The binder in this design covered a surface of an HTH hxlR-type domain-containing protein from Actinomycetes, where helices lie beside a pair of strands and the loop that joins them. The helices offered arginines and a lysine among nonpolar side chains, while the strands and loop were rich in valine, proline and isoleucine. All structures and outcomes described here were computed from models of the interface, and none was measured.

Target sequence: MALTRQDAAAASCEDETCPIARAVRVLDGKWTMLIIRDLLGGVRRFSELRASLVGISPKTLTDRLRELEGGGLVTRTVYAEIPPRVEYRLTETGRRLGPVVDALAVWGAGLADGPREAAGTVGTRTSAHTSAAGPQV

Starting binder, a 64-residue minibinder with two helices: MSRKERIEKIIDKIEMVEYEIENVEEYLELQKTGKLEYSEKAEKYYRRKLRELREALKKLKALL

Co-folded model of the target and the binder:
């Protein structure tokens, strides 16, 4: 006896066991994926995240980082220095979002091709192509 | 600059000072609980810094 397509739809992503609903709950919010993107590039300080995430308030960034830490995606480390050095990095669980961020970036790049000259300051500030000739063999 | 923009900048500064206070408080707690090696020099520095940050916070909030 097989479930109908209607029965499967009724047991939809509103269920607590729905993988998409669980993922959206973790990734909800304007800044969450961008923070993860930055941290996939390496260990960051708070000021570096603020500089990259133009327009984010200190309270919003603090709250998002606390939520990511509480969710097991980010580790906050305090080093015994004067003044204290505080660093953020992805946990192993958080790094598993790498393929997700990559797929999102590929999909998003297709959207940006049309309006590039109209607005996108990030897209026009420094082209990856102009800096790709770095010190290579 | 509009009055709204000035208030937003003050709030931004308040939020940065609050973040710094949390960092200093966490450092002192880690020393207290043995998770960081105790240093009298560092404790004196951070307690002074904490007082300065708290006074700065009070002054910033008074601007609102």

Each candidate was made from the incumbent, the best design up to that point, and compared with it. All mutations were in the binder.

The first candidate was E15Y/Y45V/Y46V. In the first helix, E15 lay against the target's P58 and K59 and hydrogen-bonded to the K59 backbone. In the second, Y45 and Y46 covered target I82, with Y46 also touching P84 and bonding to the E81 backbone. The candidate was predicted to bind worse, and its position on the target was uncertain. Valine is too short to replace a tyrosine's reach and cannot donate a side-chain hydrogen bond, but the loss could not be assigned to any one mutation.

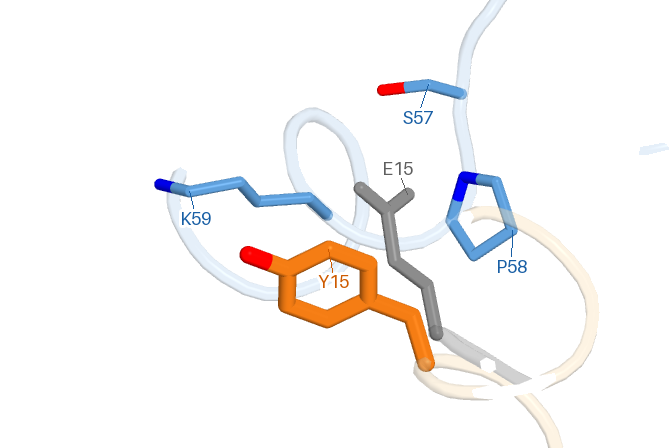
E15Y near target S57, P58 and K59, with the old side chain in gray, the new one in orange and the target's residues in blue. Throughout, dashed lines are the polar contacts of just the one model drawn; only those that persist from model to model count as bonds in the text.

D12M replaced a first-helix aspartate that formed a salt bridge with target R50 and rested on P58. It was computed to be highly unfavorable, and no reliable pose emerged. Methionine cannot pair with arginine's charge, so the salt bridge probably helped to anchor this end of the helix.

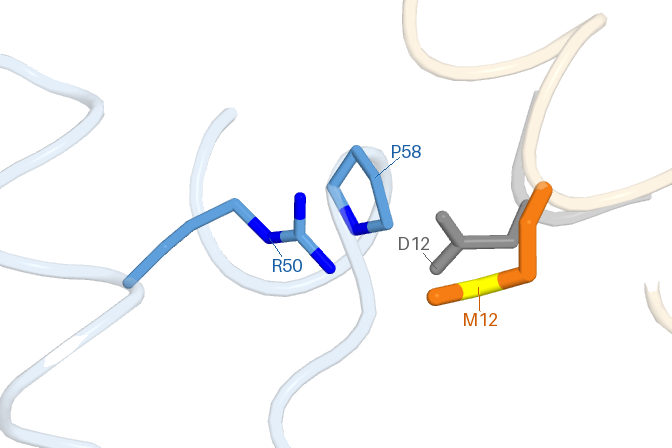
D12M beside target R50 and P58.

Y19F removed the hydroxyl from a first-helix tyrosine that lay against target F46 and hydrogen-bonded to Y88. The candidate ranked far lower and could not be placed with confidence. Since phenylalanine keeps the ring, the missing hydrogen bond was the likely cause.

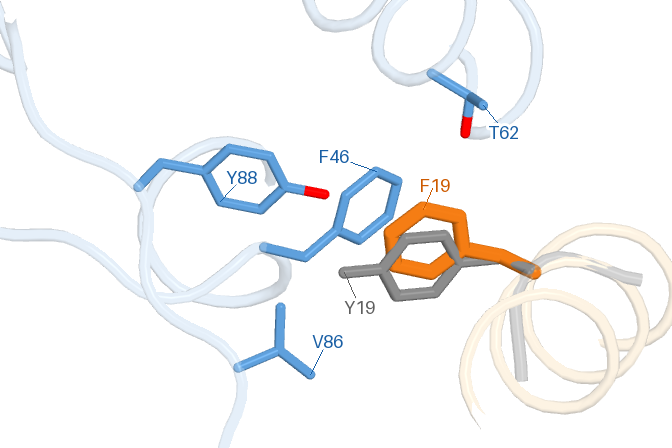
Y19F among target F46, T62, V86 and Y88.

V24L enlarged a first-helix residue that had no persistent contact with the target. This candidate was predicted to bind better and became the incumbent. The leucine made no lasting contact either, but its neighbors shifted. Binder Y19 gained target T62, and Y27 moved from A80 to V78 and V86, while binder Y46 lost its bond to the E81 backbone. Leucine suits a helix better than valine does and may have altered the binder's internal packing.

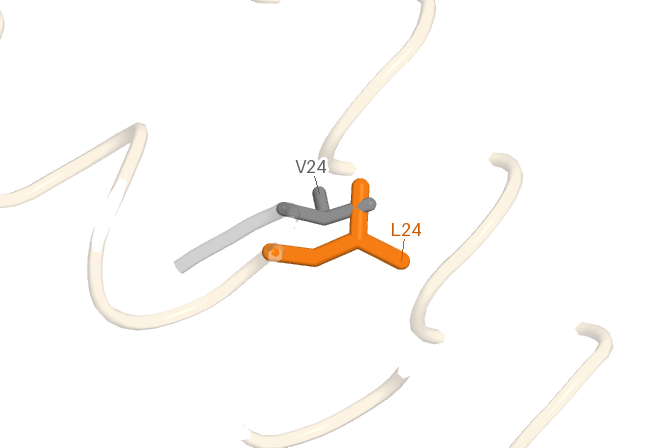
V24L, with no target residue near enough to be drawn.

M16E put a charge where a first-helix methionine had nestled against target F46 and P58. It was predicted to destabilize the complex severely. The glutamate kept P58 and even formed a salt bridge with R50, but it no longer touched F46. A new ion pair apparently could not repay the loss of nonpolar cover over the aromatic ring.

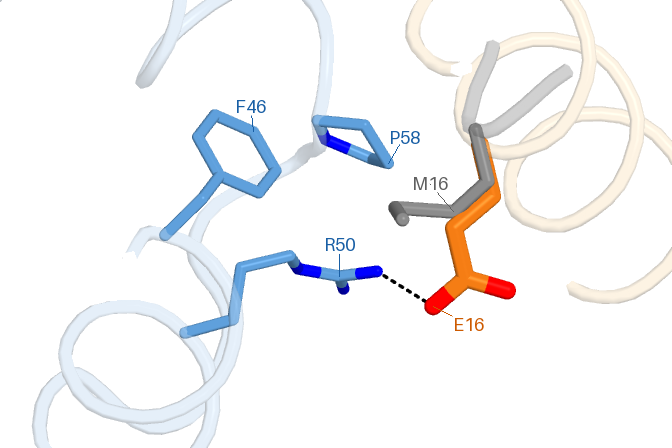
M16E with target F46, R50 and P58.

A42M lengthened a second-helix alanine that touched target I82. The ranking was essentially unchanged, and the incumbent stayed. Methionine reached A80 and E81 as well as I82, and binder Y46 regained its backbone hydrogen bond. There was evidently room for a flexible nonpolar chain, though the added contacts brought no net gain.

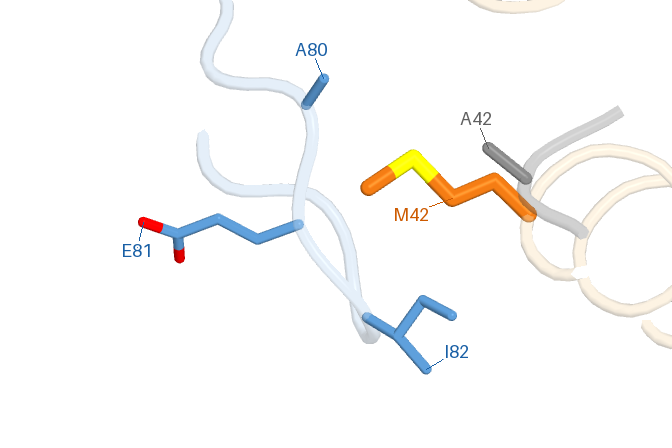
A42M next to target A80, E81 and I82.

L30W changed a leucine, late in the first helix, that only grazed target V78. The mutation was computed to be favorable and was carried forward. Tryptophan lay against both R76 and V78, although binder Y27 lost contact with V86. The broad indole ring probably covered strand surface that leucine could hardly reach.

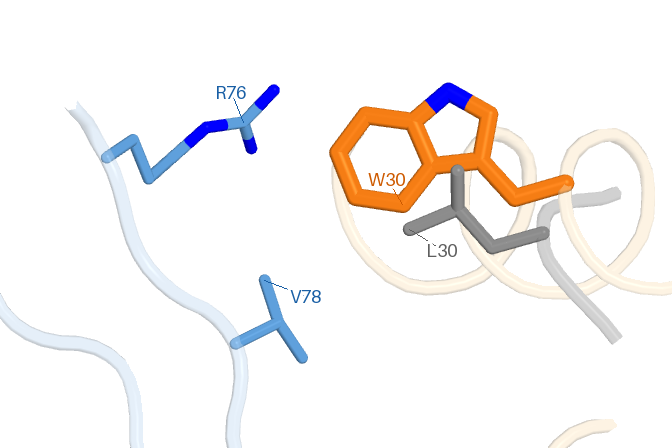
L30W beside target R76 and V78.

Next came E22V/L36S/A42L. In the first helix, E22 formed a salt bridge with target R66, while L36 in the binder's loop rested on V78 and A42 brushed I82. This candidate was predicted to bind much worse, and the model gave it no dependable placement. It gave up a charge partner and a nonpolar side chain while adding bulk near the target's loop, and these effects could not be separated.

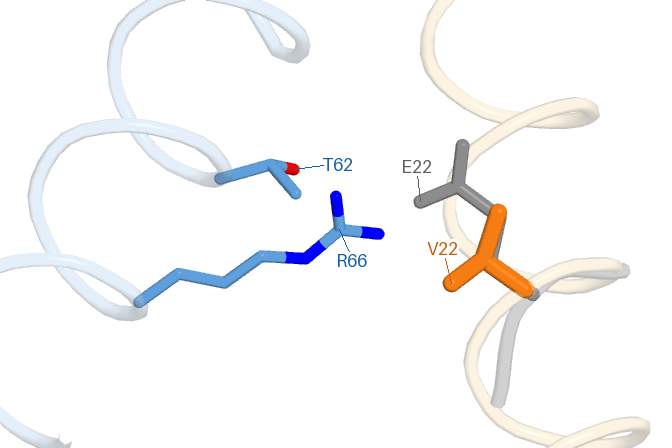
E22V near target T62 and R66, with the variant laid onto the incumbent's pose.

Y19F/N23Q/L24F altered the middle of the first helix. Y19 touched target F46 and T62 and bonded to Y88, N23 hydrogen-bonded to R76, and L24 had no regular target partner. The combination ranked far below the incumbent. F19 preserved the ring contacts and F24 reached P84, but Q23 merely skimmed V86, and the bonds to Y88 and R76 were both gone. Their loss plausibly outweighed the added packing.

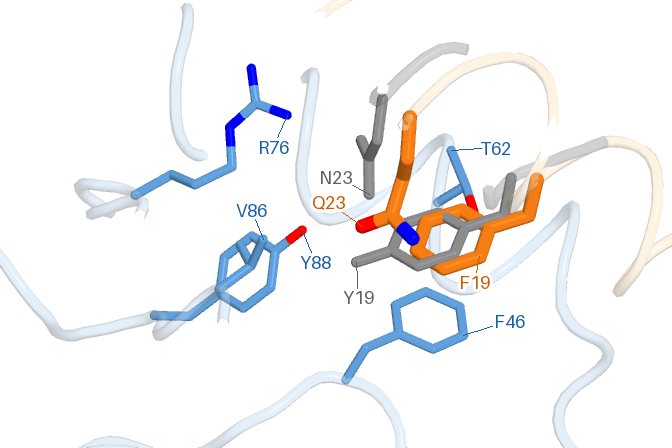
Y19F and N23Q with target F46, T62, R76, V86 and Y88.

E15Q/Y19F/N23Q changed the same tyrosine and asparagine, along with the glutamate that sat on target P58 and K59. It was computed to be strongly unfavorable. Q15 retained the glutamate's contacts, including the bond to the K59 backbone, whereas F19 and Q23 again made no bonds to Y88 and R76. Suspicion fell on this shared pair of mutations, although removing a negative charge near target K59 may also have mattered.

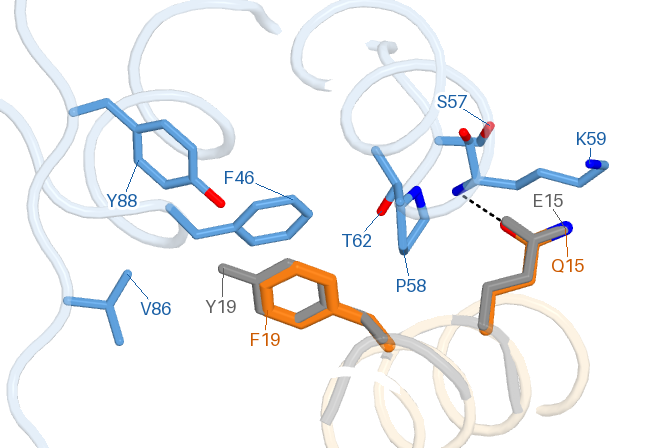
E15Q and Y19F with target F46, S57, P58, K59, T62, V86 and Y88.

E22W exchanged the glutamate paired with target R66 for a large aromatic residue. The candidate was predicted to bind worse. Tryptophan spread over T62, R66 and R76, and binder Y27 recovered V86, but the salt bridge was lost. A bulky ring may have been a poor fit among arginines that favor polar partners.

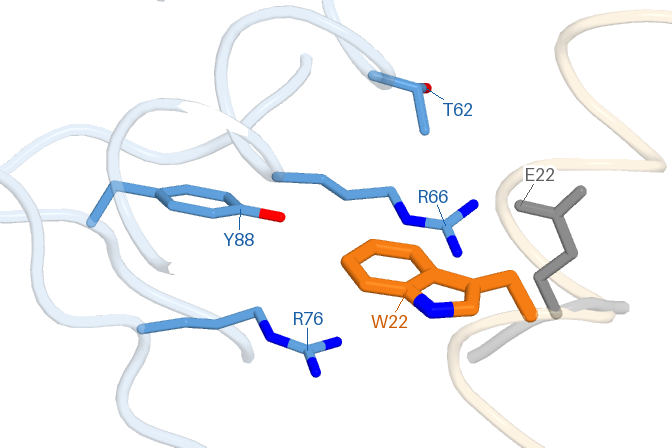
E22W among target T62, R66, R76 and Y88.

K13Q/Q31F/A62E changed two residues in the first helix and one near the end of the second, none of them in sustained contact with the target. Together they were predicted to stabilize the complex, and this candidate became the incumbent. F31 settled on target A80, while Q13 and E62 still had no stable partners there. Binder Y27 regained V86 and Y46 its bond to the E81 backbone, though Y45 lost a contact with P84. The new phenylalanine offered the most direct explanation, but it was never tested alone.

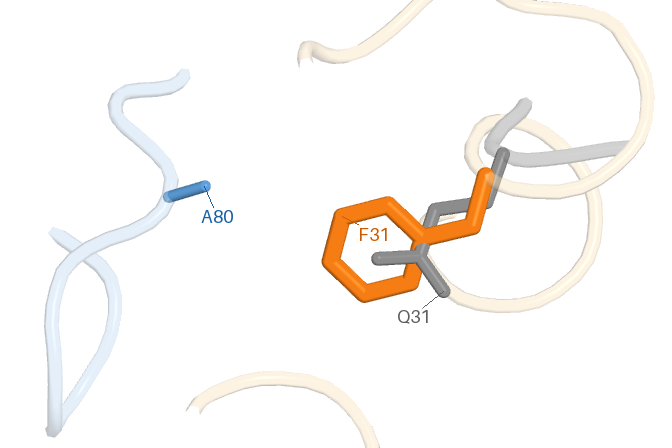
Q31F beside target A80.

A42E introduced an acid at the second-helix alanine, which now lightly touched target A80 and I82. The candidate ranked much lower. Glutamate pressed against both residues, and binder Y27, F31 and L36 lost their contacts with V86, A80 and V78, respectively. Because methionine had been tolerated here earlier, charge seemed a likelier problem than size, with a carboxylate placed against nonpolar groups and near the target's own E81.

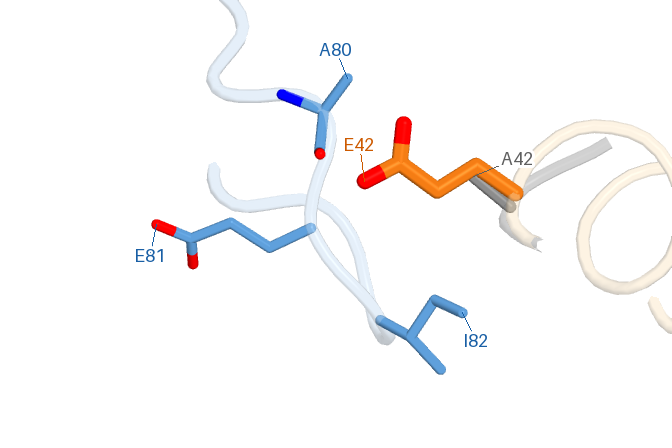
A42E next to target A80, E81 and I82.

In E37G/R47Q/R54Q, the loop glutamate had only slight contact with target A80, and the two second-helix arginines had no consistent contact at all. The set was computed to be unfavorable. G37 still just reached A80 and neither glutamine engaged the target, so the contacts did not explain the result. Glycine may have loosened the binder's loop.

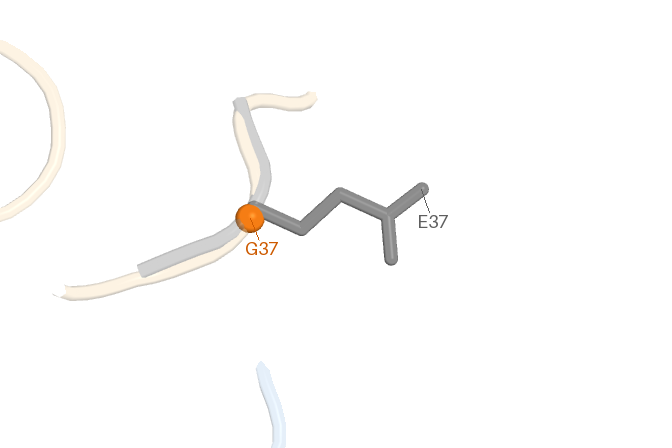
E37G, with no target residue within drawing range.

Y19F was then tried alone in the current incumbent, where the tyrosine still touched target F46 and T62 and bonded to Y88. It was predicted to destabilize the complex, though by less than in the starting design. The ring kept both packing partners, but the Y88 bond disappeared, as did the bond from binder N23 to target R76. The hydroxyl thus seemed to support a neighboring interaction as well as its own.

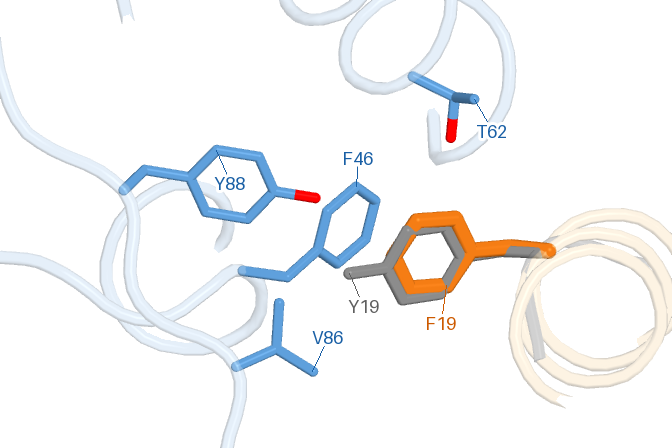
Y19F in the later design, with target F46, T62, V86 and Y88.

L63A trimmed a leucine at the end of the second helix that had no lasting target contact. Predicted binding stayed about the same, and the mutation was not kept. Alanine likewise found no partner, consistent with a position outside the interface.

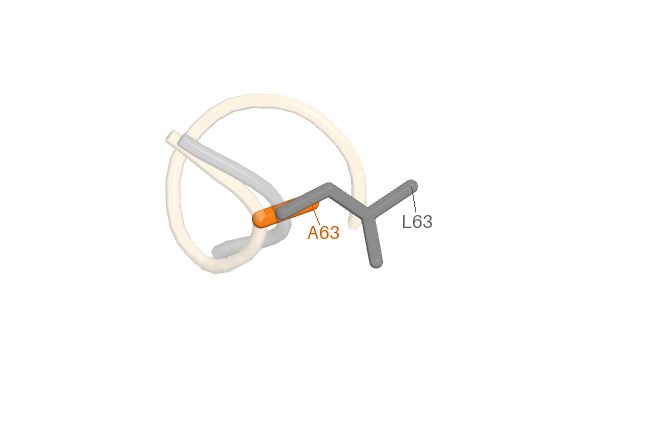
L63A, with no target residue close enough to show.

R47Q, on its own, neutralized a second-helix arginine that did not regularly meet the target. It ranked about level with the incumbent, which was retained. The glutamine formed no steady contact either. This suggested that the earlier triple mutant had suffered from E37G, R54Q or the combination.

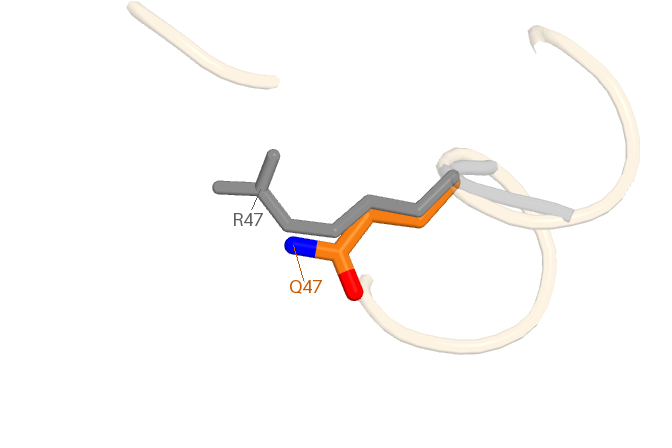
R47Q, with no target residue in the immediate vicinity.

E22R reversed the charge of a glutamate that, in this incumbent, only brushed target T62 and no longer paired with R66. The mutation was computed to be roughly neutral and was not adopted. Arginine lay against R66 despite their like charges. Binder E26 supplied a salt bridge to R66 in the incumbent, which may explain why E22 had become replaceable.

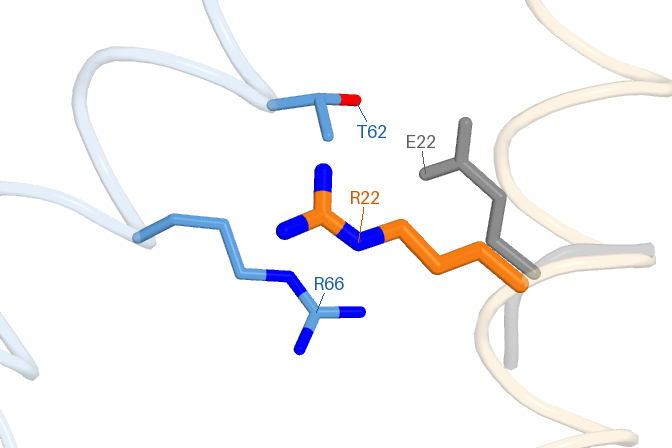
E22R near target T62 and R66.

The best design overall carried K13Q/V24L/L30W/Q31F/A62E. It was predicted to bind far better than the starting binder, and its interface was modelled with confidence.

Final sequence: MSRKERIEKIIDQIEMVEYEIENLEEYLEWFKTGKLEYSEKAEKYYRRKLRELREALKKLKELL

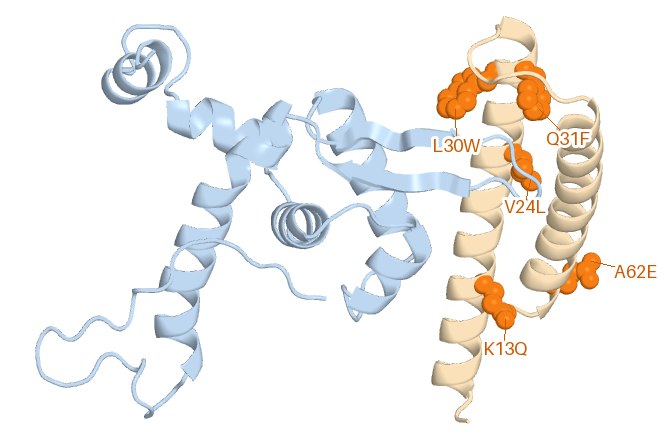
The final complex, with the target in pale blue, the binder in pale orange and the side chains that differ from the start as orange spheres.

Against this target, the predictions favored a first helix that matched polar and nonpolar patches in turn. It needed an acid at binder position 12 for target R50, a nonpolar residue such as methionine at 16 for F46 and P58, and tyrosine at 19, with its hydroxyl intact for Y88. Binder E15 bonded to the target's K59 backbone, and N23 and E26 engaged R66 and R76, although none of these was mutated alone.

Over the target's strands and loop, the models favored large aromatic and nonpolar side chains. Binder Y27, W30, F31 and L36 covered target V78, A80, P84 and V86, while binder Y45 and Y46 held the loop from E81 to P84. Leucine at binder position 24 appeared to help indirectly. The changes to avoid were an acid at 16 or 42, loss of the acid at 12 or the hydroxyl at 19, and tryptophan at 22. Extra contacts did not reliably improve predicted binding, especially when they came at the cost of an existing hydrogen bond, salt bridge or nonpolar contact.